User: The target is a bacterial acetyltransferase (GNAT) family protein.

Target sequence: MLLEIESLLKEVDDEFIPSLSSLVNLAEYSQKLHKNATIFSNHDRGKLVALLAVYRTDTVNKVAYCPMLAVAKTHRSYGLGASLVRSAIELLKKTEFRIFRLEVYKTNLGVLAFYKKLGFSIESETESSVFLELNLDQNS

Starting minibinder: DPEVERLAEELFEMAREKGWEFVKYDRANNLVVFYDPEKDELEFYDIAYDPKEGRWRVWKIYYIIN

In silico complex, binder last:
């Protein structure tokens, strides 16, 4: 799994602006995800083709955080990313999390639209980023 | 879509045979969710159209808790 995570992140690295590898060491980042996150995945013929990582460590405030969603270029337009997020939402509701939070760089315009369509809303901004949240207590 | 409903029915039958409990069928997003009481785990299935094969497919979504 760890090597597959790193391979997927390398494949999609340059689709981020700024690129992932300009911000983090991909091998170290992949190890952090593999060690610390709940990982949702799709496989096709045994190959990892989509990954959603969720940190569920803040059990005091019951805030979950998504550091990464990646989908292989060959498997775009199948809705795999949205399905992973929706599955994570169901698990988070079952385990009584209140908020699902993530950060999107403002330069990643399509990603903002993607999460807004899934029901996330802007909670706050920095100079370069938007923080999005989904309230898990609300009926949708 | 009748093919989506047929695939969903196959999933319901599989879940019944495994002793899984029904949780949710989100028809708008074609997501089917069961609960496995023996493992205390959710089981996620996505029904998505595969344009390369020209048919609907069932995708198992896996998760690992660390």
């Amino acid at each position: 799994m760890l090597l597959e995570i790193e391979s997927l992140l390398k494949e999609v690295d340059d689709e981020f602006i700024p690129s992932l590898s300009s911000l983090v060491n991909l091998a170290e980042y992949s190890q952090k995800l593999h060690k610390n996150a709940t990982i949702f995945s799709n496989h096709d013929r045994g190959k990892l083709v989509a990954l959603l990582a969720v940190y569920r460590t803040d059990t005091v405030n019951k805030v979950a955080y998504c550091p990464m969603l990646a989908v292989a270029k060959t498997h775009r337009s199948y809705g795999l990313g949205a399905s992973l997020v929706r599955s994570a939402i169901e698990l988070l509701k079952k385990t009584e999390f209140r908020i699902f939070r993530l950060e999107v760089y403002k330069t990643n315009l399509g990603v903002l639209a993607f999460y807004k369509k899934l029901g996330f809303s802007i909670e706050s901004e920095t100079e370069s980023s938007v923080f999005l949240e989904l309230n898990l207590d609300q009926n949708s | 879509d009748p093919e989506v409903e047929r695939l969903a029915e196959e999933l319901f039958e599989m879940a019944r045979e495994k002793g899984w409990e029904f949780v949710k069928y989100d028809r708008a997003n074609n997501l089917v969710v069961f609960y496995d009481p023996e493992k205390d785990e959710l089981e996620f299935y996505d029904i998505a159209y595969d344009p390369k094969e020209g048919r609907w497919r069932v995708w198992k979504i896996y998760y690992i808790i660390n």

All structures and outcomes here come from comparing computed models of the complex, and none is measured.

What does L42→I + Y63→Q do in the first trial?

Advisor: The pair ranks far lower than the starting design and is dropped. Originally, binder L42 in strand 3 rests against target E90, L91 and K94, while binder Y63 in strand 5 covers target F40 and L91. The variant cannot be placed reliably, so its contacts are unknown. Disturbing the nonpolar cover around target L91 is a plausible cause.

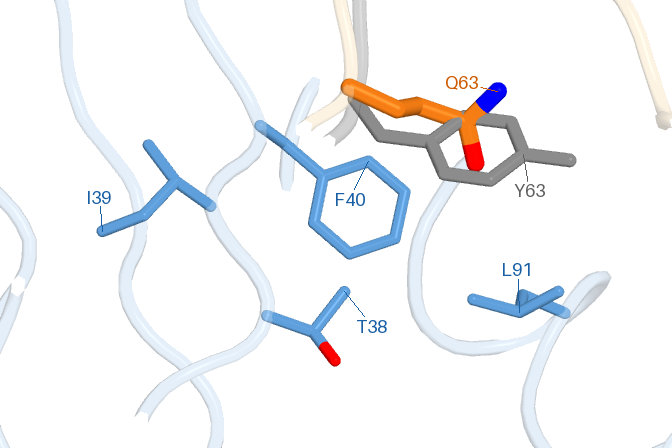
Y63→Q near target T38, I39, F40 and L91, with the old side chain gray, the new one orange and target residues blue. Only one of the repeated predictions is pictured each time, with dashes for its possible hydrogen bonds; a bond that most other predictions lack is treated as absent in the text.

User: What about W59→Y + I64→Q + I65→M?

Advisor: Predicted affinity is about unchanged, so the starting design stays. In binder strand 4, W59 touches target D44, H75, Y78 and L80, whereas tyrosine touches N42, D44 and Y78. Binder Q64 keeps the main-chain hydrogen bond to target I39, and M65 reaches target L91. Binder D50 also ends up near the like-charged target D44. Gains and losses may cancel.

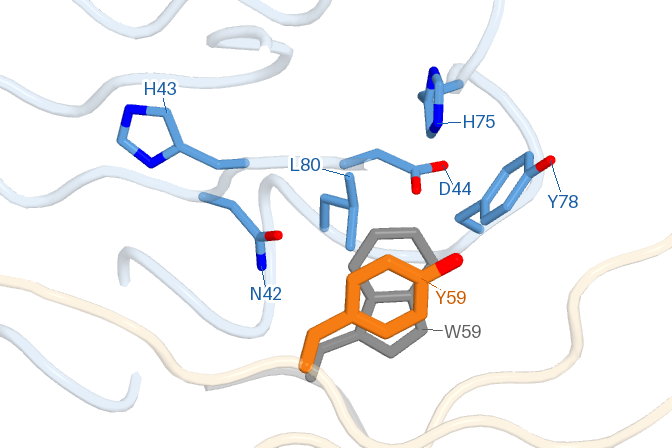
W59→Y beside target N42, D44, H75, Y78 and L80.

User: And K60→L alone?

Advisor: It is strongly disfavored by the calculation and is not kept. Binder K60, in strand 4, only grazes target S41 and N42. With leucine there is a backbone hydrogen bond to target N42, and binder I61 gains contact with target F40. These apparent gains do not explain the result.

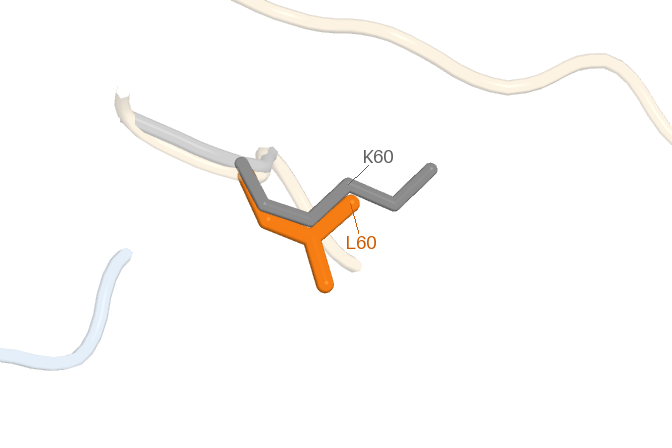
K60→L, with no target residue close enough to be drawn.

User: How does W59→F fare?

Advisor: Predicted affinity is much higher, making this the best design so far. Phenylalanine keeps tryptophan's contacts with target D44 and Y78 and exchanges H75 and L80 for N42. The gain comes even though binder D50 approaches target D44. A smaller ring with no polar group may fit this site more comfortably than the bulky indole.

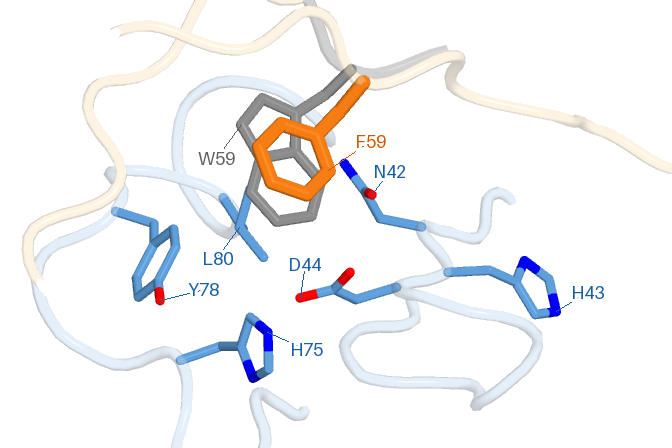
W59→F beside target N42, D44, H75, Y78 and L80.

User: With F59 carried forward, what does E53→D + Y62→D + I64→T do?

Advisor: This ranks lower and is set aside. Binder loop residue E53 forms a salt bridge with target R45, which the shorter aspartate loses. Binder positions 62 and 64 still pair with target S41 and I39 through the main chain. Elsewhere, the bridge from binder D40 to target K94 disappears, and binder P51 shifts from target Y78 to S77. The lost salt bridges may matter, but no substitution is isolated.

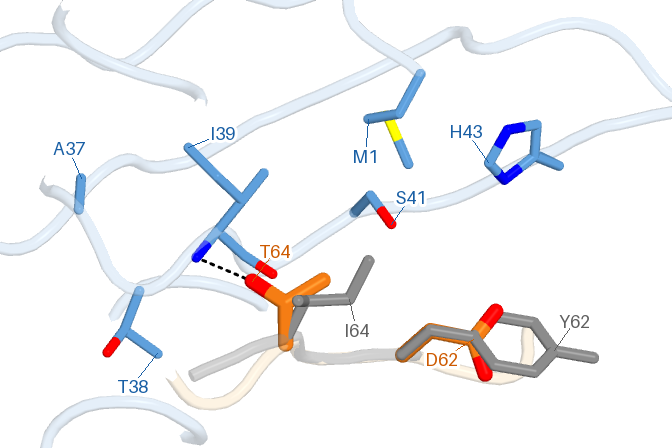
Y62→D + I64→T near target T38, I39, S41 and H43.

User: What happens with N29→Y + L31→D + I64→M?

Advisor: The variant is expected to be a weaker binder than the best design so far, which stands. Binder N29, in a loop, and L31, in strand 2, both touch target R86. Tyrosine loses the asparagine's hydrogen bond to that arginine, while aspartate adds a salt bridge to it. Binder M64 retains the backbone pairing, but D46 loses its hydrogen bond to target S83. The new charge pair apparently cannot offset the other changes.

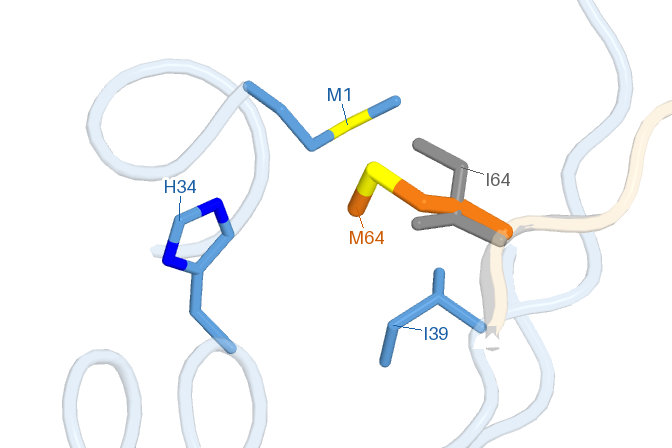
I64→M near target M1, H34 and I39.

User: And D46→L + N66→W?

Advisor: The calculation disfavors this pair, so neither is kept. In binder strand 3, L46 lies against target L80 and S83 but cannot make aspartate's hydrogen bond to S83. At the binder's end, W66 still bonds to the backbone of target H34 and A37, while leaning on H34 instead of K35. Either the lost hydrogen bond or the bulky terminal ring could be responsible.

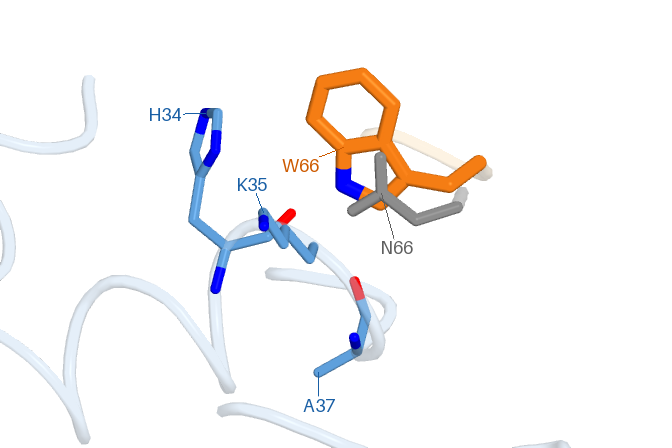
N66→W near target H34, K35 and A37.

User: What does F59→Y do on its own?

Advisor: Predicted affinity is far lower, and F59 stays. Both rings touch target N42, D44 and Y78, and binder D50 even gains a salt bridge to target R45, so the contacts offer no clear cause. The added hydroxyl may be costly to bury here. That would fit the earlier tyrosine variant, which only matched the tryptophan design.

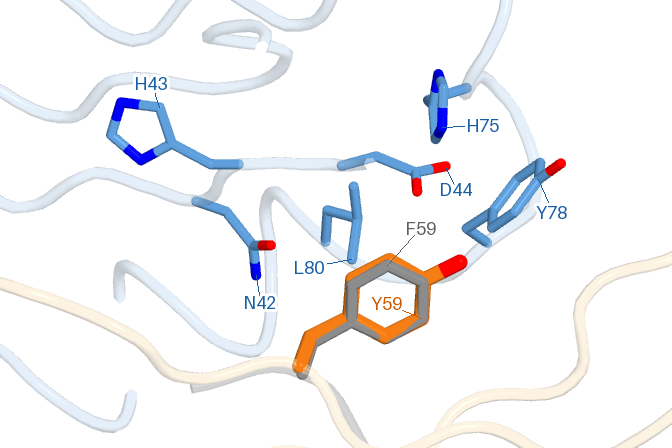
F59→Y beside target N42, D44, H75, Y78 and L80.

User: How about L42→E?

Advisor: It ranks far lower and is discarded. Leucine spans E90, L91 and K94 on a target helix, whereas glutamate touches only K94, without forming a salt bridge. Binder F59 also loses contact with target N42. A carboxylate is probably a poor neighbor for the target's nonpolar L91 and acidic E90.

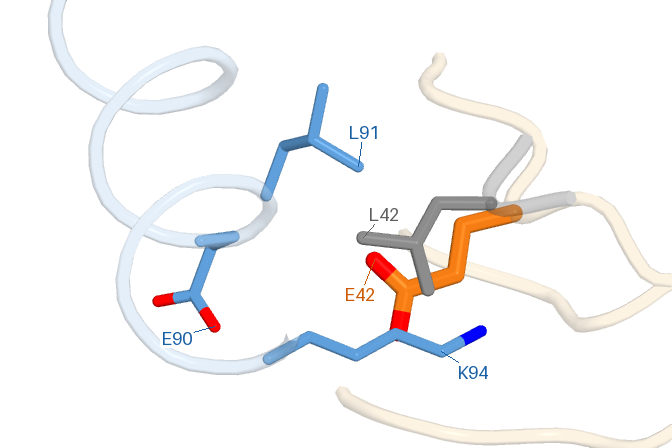
L42→E facing target E90, L91 and K94.

User: What comes of D50→R + P51→I + N66→H?

Advisor: A much weaker binder is expected, so the best design so far is unchanged. Beforehand, binder D50 hydrogen-bonds to target Y78, P51 sits against the same ring, and binder N66 bonds to the backbone of target H34 and A37. The variant has no dependable modelled arrangement. Removing proline may loosen the binder's loop, though the substitutions cannot be judged separately.

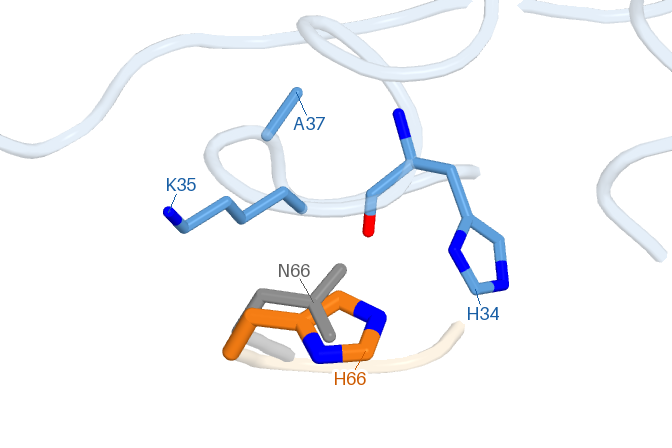
N66→H near target H34, K35 and A37.

User: And L42→I + K60→N + I65→S?

Advisor: This set is heavily disfavored and is dropped. Binder L42 normally meets target E90, L91 and K94, while binder K60 and I65 only skim the surface. The new complex is too uncertain to read contacts from. Both variants containing I42 share that problem, hinting that branching near the backbone fits poorly, but each carries other substitutions.

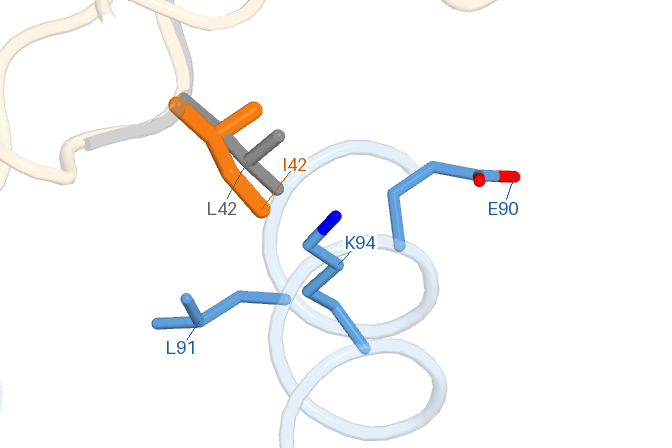
L42→I facing target E90, L91 and K94.

User: What about L42→V + I64→E?

Advisor: Predicted affinity is lower, and neither carries forward. Binder V42 reaches target K94 but no longer E90 or L91, and the bridge from binder D40 to target K94 is lost. Binder E64 preserves the main-chain bond to target I39. Valine may be too short to cover the helix, although the glutamate could also contribute.

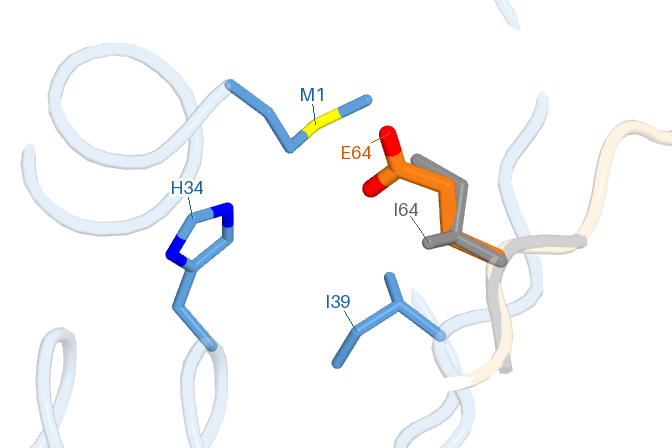
I64→E near target M1, H34 and I39.

User: How does L42→Y + I65→Y compare?

Advisor: It ranks far below the best design so far and is rejected. Binder Y42 keeps target L91 and K94 but loses E90. Binder Y65 settles against target R56 and L91, where isoleucine made little contact. Meanwhile, binder Y35 and D40 both lose their hold on target K94. The larger rings may displace useful neighbors even as they add contacts.

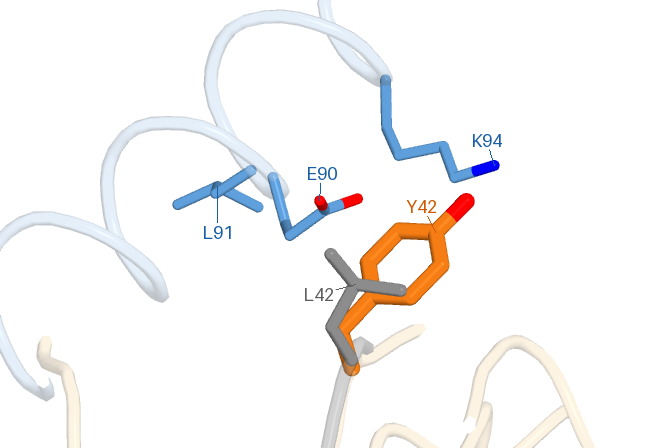
L42→Y facing target E90, L91 and K94.

User: What does K24→V + D40→N + L42→F give?

Advisor: Predicted affinity falls sharply, so these are left behind. Binder F42 touches the same target residues as leucine. However, binder V24 in strand 1 cannot form lysine's salt bridge with target E90, and binder N40 loses the bridge to target K94. Target R86 also switches from binder N29 to D26. Losing the charge pairs around binder position 42 is a plausible cost, and phenylalanine's own effect is unresolved.

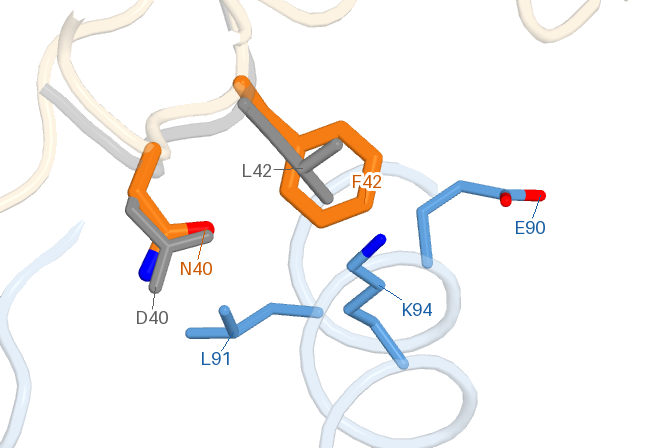
L42→F + D40→N near target E90, L91 and K94.

User: And F44→E + F59→Y?

Advisor: The calculation strongly disfavors the pair, and both phenylalanines stay. Binder F44 in strand 3 lies over target S87 and E90, and F59 meets target N42, D44 and Y78. No trustworthy placement emerges for the variant. Glutamate could repel target E90, but F59→Y alone already ranks far lower, so the share due to F44→E is unknown.

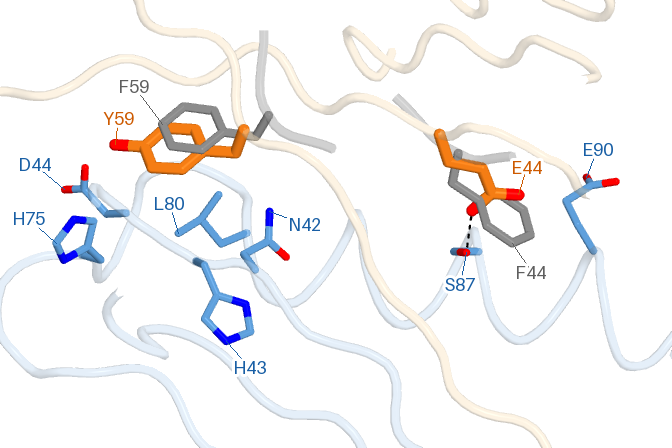
F59→Y + F44→E with target N42, D44, H75, L80, S87 and E90.

User: What happens with E3→D + F22→V + V33→T?

Advisor: This ranks higher and becomes the best design so far. Binder positions 3, in helix 1, and 22, in strand 1, have no persistent target contact before or after. Position 33, in strand 2, only brushes target E90 either way. The contacts do not explain the gain, which might arise within the binder's own fold.

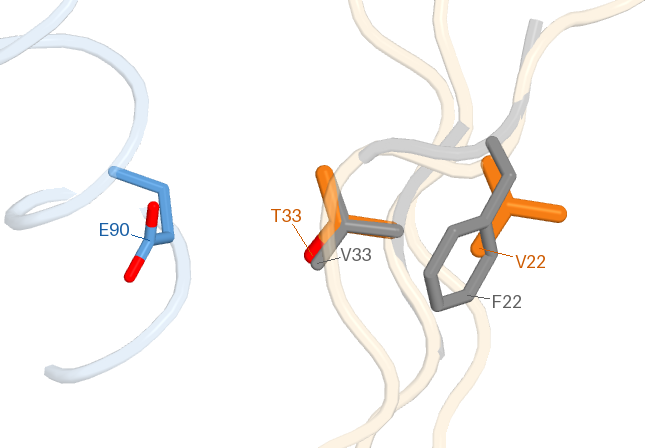
V33→T + F22→V, with target E90.

User: On that background, what does K18→E + D46→Y do?

Advisor: The result is expected to be a stronger binder, and both substitutions are kept. Binder D46 hydrogen-bonds to target S83. Tyrosine instead bonds to the backbone of target Y78 and lies across G79, L80 and S83, while binder F59 loses contact with target N42. Tyrosine combines broad contact with a hydrogen bond, which the earlier leucine could not. Binder position 18, in helix 1, stays off the interface, so Y46 is the likelier contributor, though it is not tested alone.

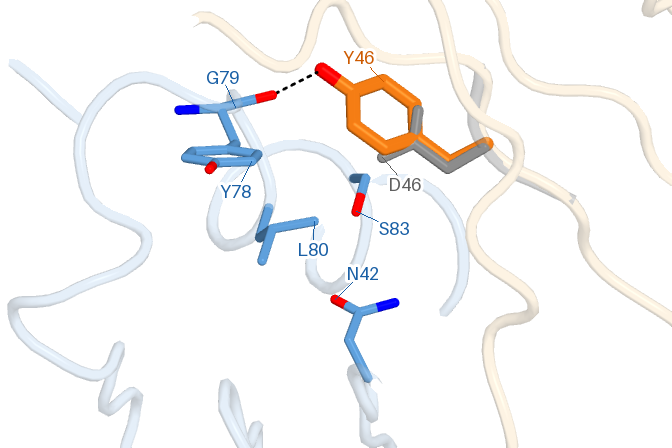
D46→Y near target N42, Y78, G79, L80 and S83.

User: Which design is best overall?

Advisor: The one carrying E3→D + K18→E + F22→V + V33→T + D46→Y + W59→F. It ranks far higher than the start, and its interface is predicted with confidence.

Final sequence: DPDVERLAEELFEMAREEGWEVVKYDRANNLVTFYDPEKDELEFYYIAYDPKEGRWRVFKIYYIIN

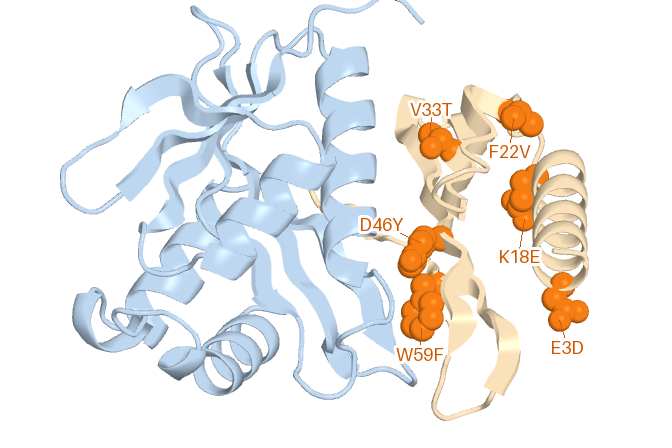
The whole final complex, with the target pale blue, the binder pale orange and side chains that differ from the start as orange spheres.

User: What does this target want from a binder?

Advisor: The predictions favor a sheet that lays nonpolar side chains along the target helix running from L80 to K94, using binder L42, F44, I61 and Y63. Leucine is preferred at 42, where every variant with a replacement ranks lower, though only glutamate is tested alone. Near target Y78, binder position 59 favors phenylalanine over tryptophan or tyrosine, and position 46 appears to suit a ring that can also donate a hydrogen bond.

Binder positions 62 and 64 pair with target S41 and I39 through the backbone, although preserving those bonds does not guarantee the ranking. Around the edge, the favored design keeps salt bridges from binder K24, D40, E53 and R57 to target E90, K94, R45 and D44, respectively, plus hydrogen bonds from binder N29, D50 and N66.

In the binder, the predictions argue most directly against glutamate at 42, tyrosine at 59 and leucine at 60, and more tentatively against giving up the surrounding salt bridges.